Designing a nanobody against a bacterial multi-ubiquitin domain-containing protein

Target sequence: MPKNHKFKIDNIGYEWPNQFITGKEVREVGPGIPESMDLFLKISGQPGKLVELDERIDLGQPGIEKFYTQESSSDAGNI

Starting nanobody, numbered sequentially along the chain: EVQLVESGGGLVQAGGSLRLSCAASGFTDSKNIRTWYRQAPGKEREWVAAIFSSGLASYADSVKGRFTISRDNSKNTVYLQMNSLKPEDTAVYYCNVLVRPSPGKFEQYWGQGTQVTVSS

Folding the sequences together gives this model.
């Protein structure tokens, strides 16, 4: 039996059948991530990295932990 | 009572085409993912293509440009148009639906499979 790749977006778990996933596909798997939000990938021991729409992510690489979103504007919170 | 039924498999010469169908019933989750897998003799089942309820399609590299997944929501049916077939495409093709009944929960359902044989 093939095993789906598991990952999280904003601490909610999802499954995907391919080893590779694009940023666009990540945005579609969940509840729909609007264009006003940036998508980031967290890998163990590394700072979060921005995921572009057409960027291919290897879900089989070691250390994949989660995706998360932030407002895409430069208004980092209360500024 | 989720049921998936594949059809359209058969024997075809290399370079030919086939169209597979997967009729589904028994689920109401609008955010399901419909998927085709295949399993060749002596190999593990591998993912081929997926289509989201939005119509966004995704393909394995080995079939991109040759295979097209589509869906007809009125019939709750997914299709796989396979062109430029190669002997390496010989496999049992399975359809699958991945439904999400609640946050963090996923259920998969499989069809019985349909044989595709591509002769050289």

All structures and binding effects described here are computed, not measured.

1. The starting nanobody is the first reference. Its CDR2 residue Ser58 lies against the target's Trp16 and hydrogen-bonds to Glu25, while Phe106 in CDR3 covers the target's Gly13, Tyr14 and Glu15. Does a candidate with Ser58 to Thr and Phe106 to Ile bind more tightly? No, predicted binding is far weaker. The candidate has no reliable placement on the target. Isoleucine may cover that strand less well than a flat ring, but the swaps cannot be judged separately.

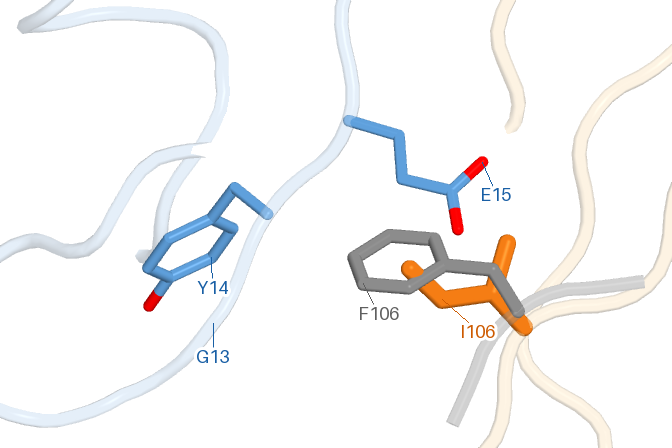
Phe106 to Ile is overlaid on the reference pose beside target Gly13, Tyr14 and Glu15, with the old side chain gray, the new one orange and target residues blue. The close-ups each come from a single predicted structure, whose polar contacts are dashed; the description keeps to bonds found in a majority of the models.

2. Phe52 in CDR2 sits against the target's Trp16, Glu25, Glu28 and Val29, and Leu98 in CDR3 meets the target's Glu15. Would Phe52 to Arg with Leu98 to Ser be considered affinity-maturing? No, predicted affinity erodes sharply, and the binding geometry becomes uncertain. The nearby glutamates might seem to invite arginine, but both swaps give up hydrophobic surface that probably helps seat the nanobody.

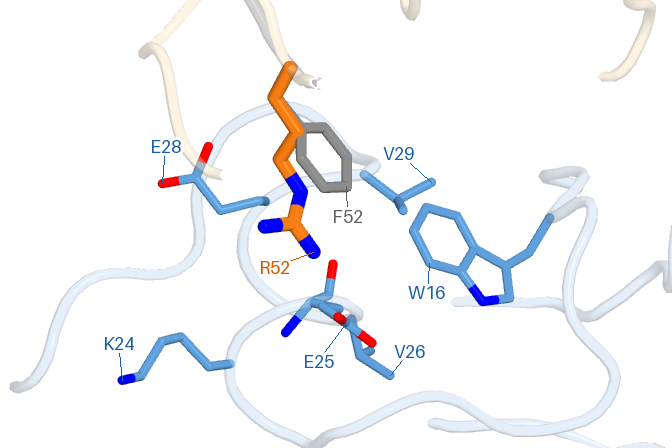
Phe52 to Arg is overlaid on the reference pose near target Trp16, Glu25, Glu28 and Val29.

3. Near Phe52, the CDR2 residue Leu56 rests on Lys24 and Glu28 of the target's helix. Do Phe52 to Tyr and Leu56 to Phe do anything to binding? Yes, they are predicted to weaken it greatly. No dependable complex emerges. Both side chains grow, so crowding against the helix is a plausible cause.

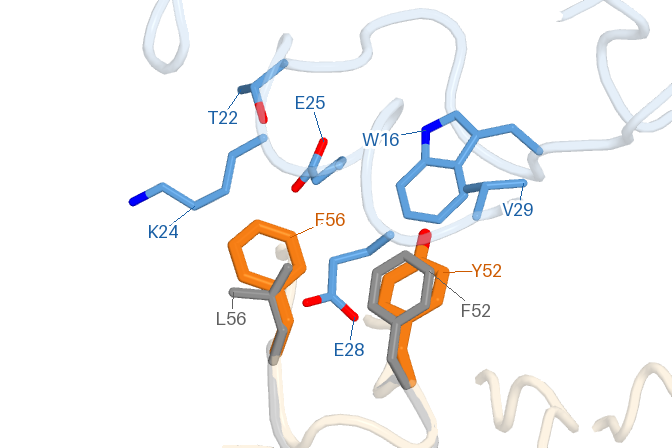
Phe52 to Tyr and Leu56 to Phe are overlaid on the reference pose near target Trp16, Lys24, Glu25 and Glu28.

4. The nanobody's Phe52 and Phe106 cover the target's Trp16 region and its Gly13 to Glu15 stretch, respectively. Does Phe52 to Asn with Phe106 to Glu give tighter binding than the reference? No, modelled binding is much weaker, with no clear docking position. Polar groups replace both rings, and the new glutamate may also be repelled by the target's Glu15.

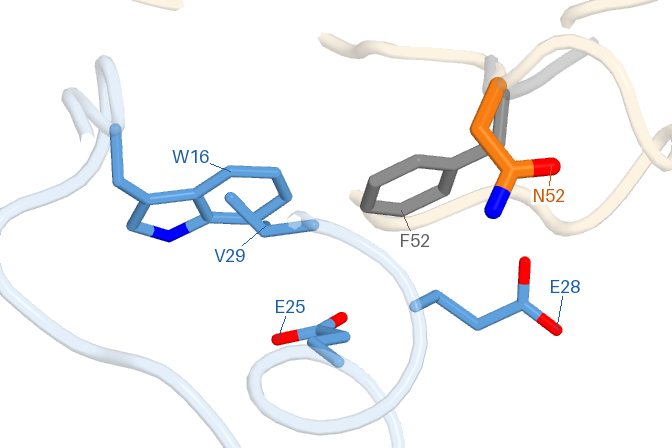
Phe52 to Asn is overlaid on the reference pose beside target Trp16, Glu25, Glu28 and Val29.

5. Asp29 and Arg34 in CDR1 have no lasting target contact, whereas Arg100 in CDR3 lies against the target's Tyr14 and hydrogen-bonds to it. Would Asp29 to Ser, Arg34 to Met and Arg100 to Val mature affinity? No, they erode predicted affinity, and the pose is uncertain. Short, branched valine may suit Tyr14 less well than a longer polar side chain, though the CDR1 swaps could also matter.

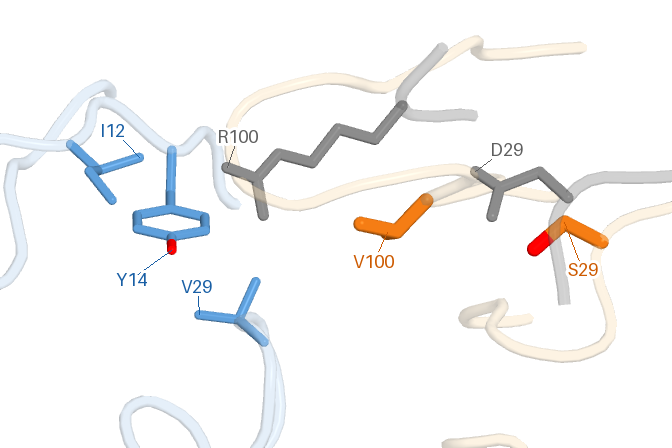
Arg100 to Val and Asp29 to Ser are shown with target Ile12, Tyr14 and Val29.

6. The nanobody's Phe52 and Ser58 both touch the target's Trp16 and Glu25. Do Phe52 to Leu and Ser58 to Thr do anything to binding? Yes, they strengthen it in the prediction, and this candidate becomes the reference. Leu52 contacts the target's Trp16 and Glu28, and Thr58 retains the Trp16 contact and the Glu25 hydrogen bond. The nanobody's Lys31 loses its hydrogen bond to the backbone of target Pro31. A smaller hydrophobic residue may fit better at 52, and threonine adds a methyl while keeping the hydroxyl. Thr58 also appears in candidate 1, so it does not guarantee a gain.

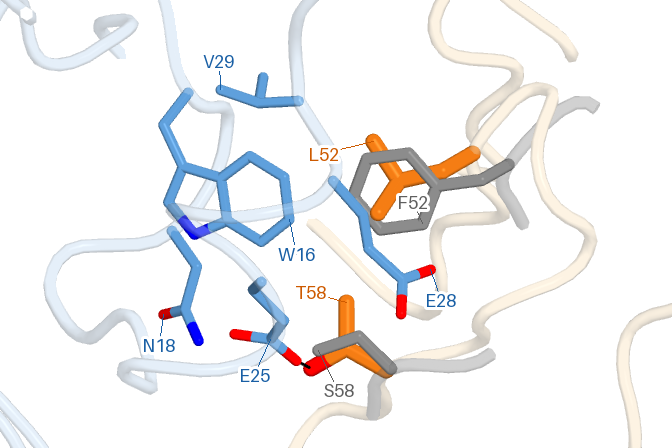
Phe52 to Leu and Ser58 to Thr are shown beside target Trp16, Glu25 and Glu28.

7. Leu52 now meets the target's Trp16 and Glu28. In CDR3, Gly104 only grazes the target's Ile12 and Gly13, and Gln108 grazes its Asn4. Does Leu52 to Phe with Gly104 to Val and Gln108 to Glu bind more tightly? No, predicted binding is far weaker, and no convincing pose is found. The starting design accommodates Phe52, so its return is an incomplete explanation. Losing glycine's flexibility may disturb the loop as well.

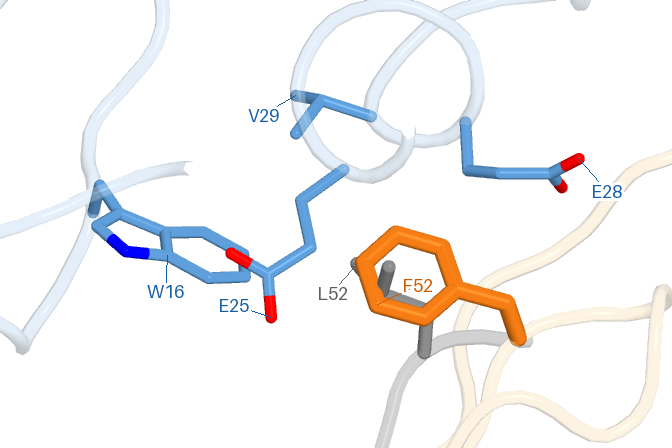
Leu52 to Phe is shown among target Trp16, Glu25, Glu28 and Val29.

8. Lys31 in CDR1 now only brushes the target's Gly30 and Pro31, while the nanobody's Arg100 rests on target Tyr14. Would Lys31 to Ile with Arg100 to Gln count as affinity-maturing? Yes, predicted affinity rises greatly, and both swaps enter the reference. Ile31 has no persistent contact and Gln100 touches Tyr14 only lightly, but the nanobody's Asn32 gains a hydrogen bond to the backbone of target Val29. Removing long, charged side chains may help the loops settle, although the contacts do not explain so large a gain.

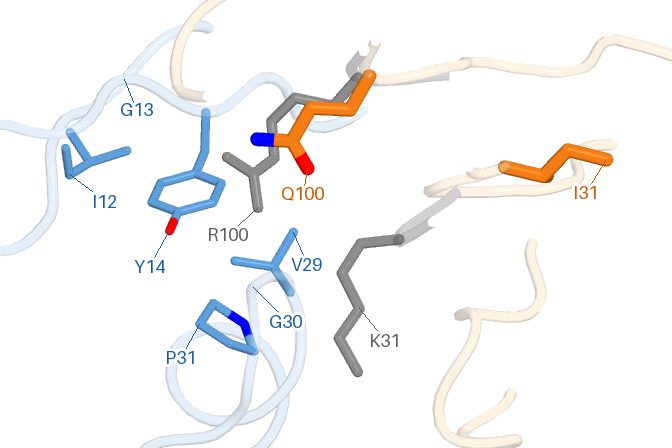
Arg100 to Gln and Lys31 to Ile are shown near target Tyr14, Val29, Gly30 and Pro31.

9. The nanobody's Asp29 and its CDR3 residue Ser102 make no regular target contact, while Phe106 spans target Gly13 to Glu15. Do Asp29 to Ser, Ser102 to Ala and Phe106 to Ile affect binding at all? Yes, they weaken modelled binding. Ser29 and Ala102 remain uninvolved, and Ile106 holds only the target's Glu15. Gln100 gains contact with target Tyr14 and a hydrogen bond to the Gly13 backbone, apparently without making up the difference. Reduced coverage of the strand may contribute, but that swap is not isolated.

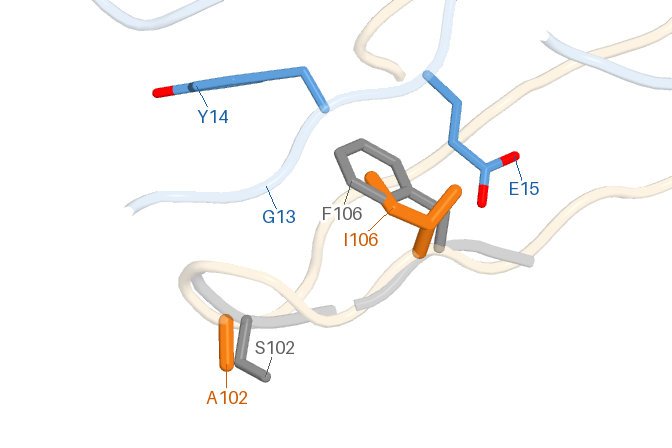
Phe106 to Ile and Ser102 to Ala are shown with target Gly13, Tyr14 and Glu15.

10. The nanobody's Leu52 touches target Trp16 and Glu28, its Leu56 lies along target Lys24, Glu25 and Glu28, and its Leu98 skims target Asn4 and Glu15. Does Leu52 to Trp with Leu56 to Phe and Leu98 to Ser bind more tightly? No, binding is expected to be far weaker. The candidate lacks a credible docked position. As in candidate 3, larger rings may overfill the space by the helix, and Ser98 also removes hydrophobic surface.

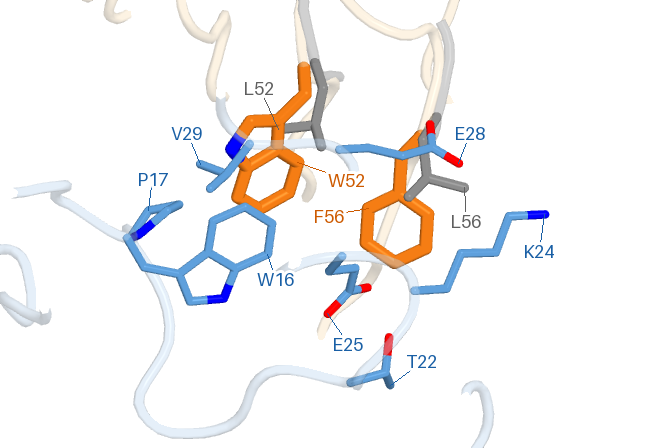
Leu52 to Trp and Leu56 to Phe are overlaid on the reference pose near target Trp16, Lys24, Glu25 and Glu28.

11. The nanobody's Arg34 has no stable target contact, and its Gln108 just reaches the target's Asn4. Would Arg34 to Met with Gln108 to Glu mature affinity? No, computed affinity erodes. Glu108 gains a hydrogen bond to Asn4 and Met34 stays out of contact, while the nanobody's Asn32 loses its bond to the target's Val29 backbone. Arg34 may support the shape of CDR1 indirectly, and a new hydrogen bond evidently need not bring a net gain.

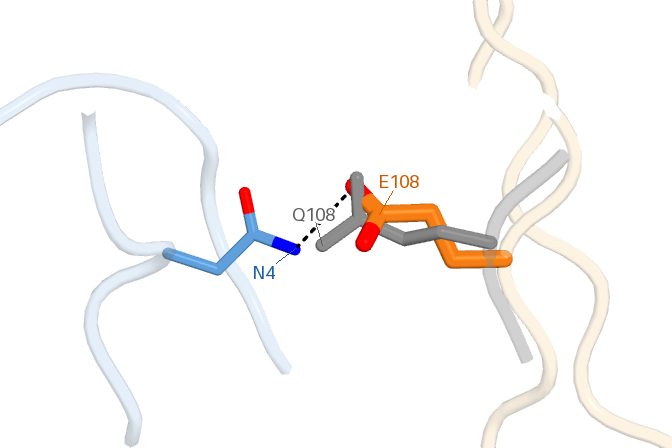
Gln108 to Glu is shown beside target Asn4.

12. Ile33 in CDR1 joins Leu52 against the target's Trp16, while the nanobody's Gly104 skirts target Ile12 and Gly13. Do Ile33 to Tyr, Leu52 to Lys and Gly104 to Met do anything to binding? Yes, they weaken it greatly in the prediction, leaving the pose unresolved. Added bulk and charge probably suit the Trp16 patch poorly, and the lost glycine may add to the cost.

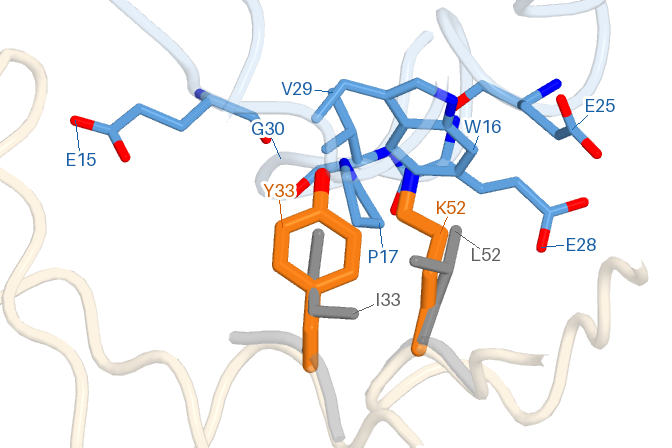
Ile33 to Tyr and Leu52 to Lys are overlaid on the reference pose around target Trp16, Glu25, Glu28 and Val29.

13. Thr35 in CDR1 makes only glancing contact with the target's Pro17, and neither Ala57 in CDR2 nor Val99 in CDR3 holds a target contact. Does Thr35 to Leu with Ala57 to Thr and Val99 to Glu bind more tightly? Yes, it is predicted to, and it becomes the reference. Leu35 settles against Pro17, while Thr57 and Glu99 remain out of contact. The nanobody's Ile31 now meets target Pro31 and its Gln100 rests on target Tyr14, although Asn32 loses its bond to target Val29. Leucine's longer hydrophobic reach toward the proline ring is a plausible reason, but the gain belongs to the swaps together.

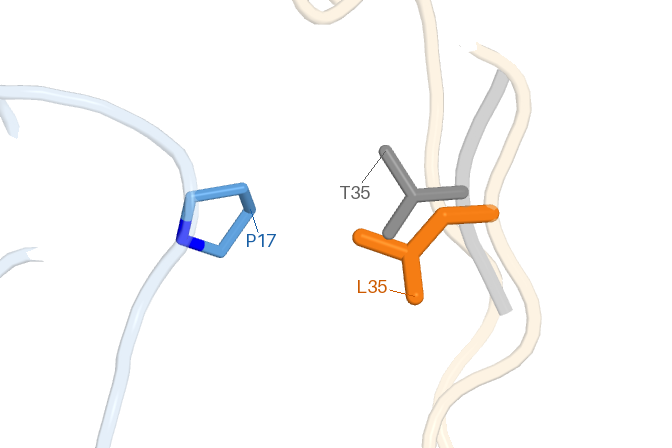
Thr35 to Leu is shown beside target Pro17.

14. Ser54 in CDR2 hydrogen-bonds to the target's Glu28, Leu56 lines the same helix, and Phe106 covers target Gly13 to Glu15. Would Ser54 to Lys, Leu56 to His and Phe106 to Met be affinity-maturing? No, predicted affinity falls sharply. Lys54 only brushes the target's Glu28, Pro31 and Gly32. His56 touches target Lys24 and hydrogen-bonds to Glu25 but leaves Glu28, and Met106 keeps only Glu15. The nanobody's Ile33 gains contact with target Val29, while its framework Asp61 loses a salt bridge to target Arg56. Lysine seems too long to replace serine's close hydrogen bond, and the nanobody may shift as a result.

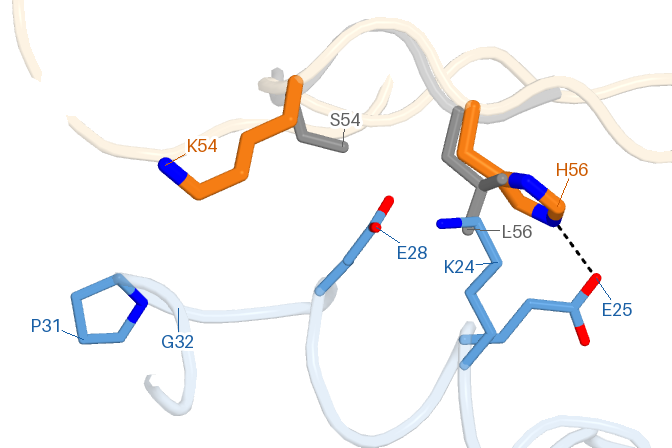
Leu56 to His and Ser54 to Lys are shown near target Lys24, Glu25, Glu28 and Pro31.

15. The nanobody's Leu35 and Leu98 rest on the target's Pro17 and Glu15, respectively. Do Leu35 to Phe and Leu98 to Tyr change binding at all? Yes, they are predicted to weaken it severely, and no trustworthy arrangement remains. Sites that accommodate leucine may lack room for rigid rings, though either swap could be responsible.

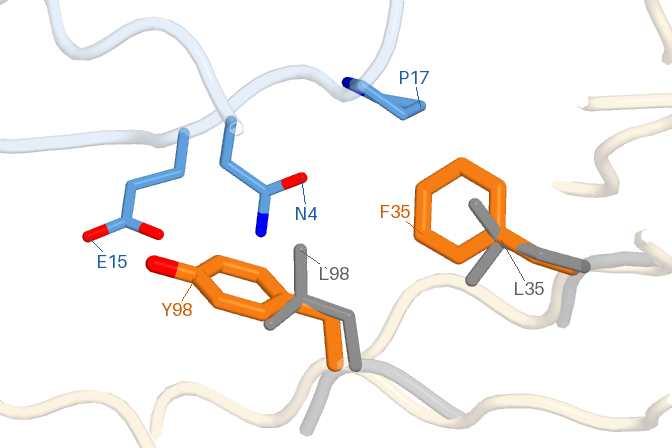
Leu98 to Tyr and Leu35 to Phe are shown with target Asn4, Glu15 and Pro17.

16. The nanobody's Phe106 still spans target Gly13 to Glu15, and its Gln108 lightly touches target Asn4. Does Phe106 to Thr with Gln108 to Glu bind more tightly? No, predicted binding is essentially unchanged, and the reference stays. Thr106 contacts only Glu15, and Glu108 merely grazes Asn4. The ring at 106 thus seems dispensable in this setting, which cautions against blaming earlier losses on its removal alone.

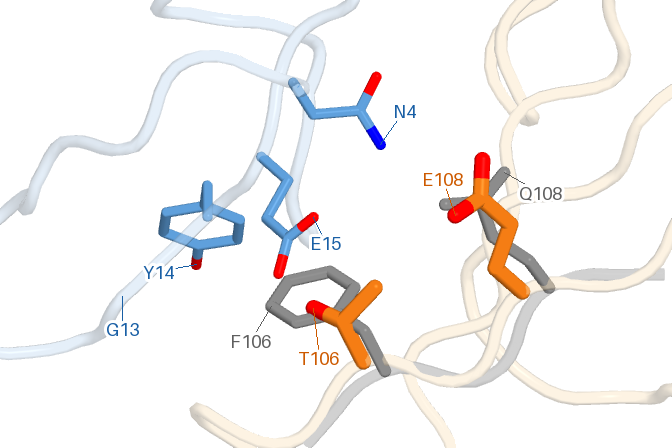
Phe106 to Thr and Gln108 to Glu are shown with target Asn4, Gly13, Tyr14 and Glu15.

The best design overall is candidate 13, which has a confidently modelled interface and is predicted to bind far better than the start. It carries Lys31 to Ile, Thr35 to Leu, Phe52 to Leu, Ala57 to Thr, Ser58 to Thr, Val99 to Glu and Arg100 to Gln.

Its sequence: EVQLVESGGGLVQAGGSLRLSCAASGFTDSINIRLWYRQAPGKEREWVAAILSSGLTTYADSVKGRFTISRDNSKNTVYLQMNSLKPEDTAVYYCNVLEQPSPGKFEQYWGQGTQVTVSS

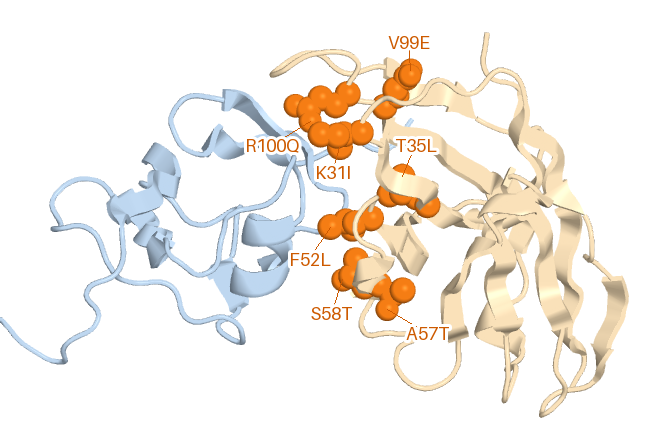
The final complex shows the target in pale blue and the nanobody in pale orange, with side chains that differ from the start as orange spheres.

For this target, the predictions favor medium-sized aliphatic side chains at the center: nanobody Ile33 and Leu52 on target Trp16, Leu35 on Pro17, Leu56 along the helix and Leu98 on Glu15. They favor small hydroxyl-bearing residues at 54 and 58, where these hydrogen-bond to the target's Glu28 and Glu25. At the edges, the favored design puts Ile31 against target Gly30 and Pro31, and neutral, polar Gln100 against target Tyr14. Phe106 covers the target's strand, though threonine appears tolerated alongside Glu108.

The framework also carries part of the modelled interface. The nanobody's Tyr37, Arg45 and Trp110 gather around the target's Met1 and Pro2, its Trp47 covers target Pro17 and Asn18, and its Asp61 pairs with target Arg56. No candidate varies these positions.

The predictions disfavor candidates that introduce aromatic rings at nanobody positions 33, 35, 52, 56 or 98, polar or charged residues at 52, serine at 98, or a larger residue in place of Gly104. Despite the target's glutamates, no candidate that adds lysine or arginine to CDR2 is predicted to improve. Because every swap comes with others, these preferences are inferred from combinations.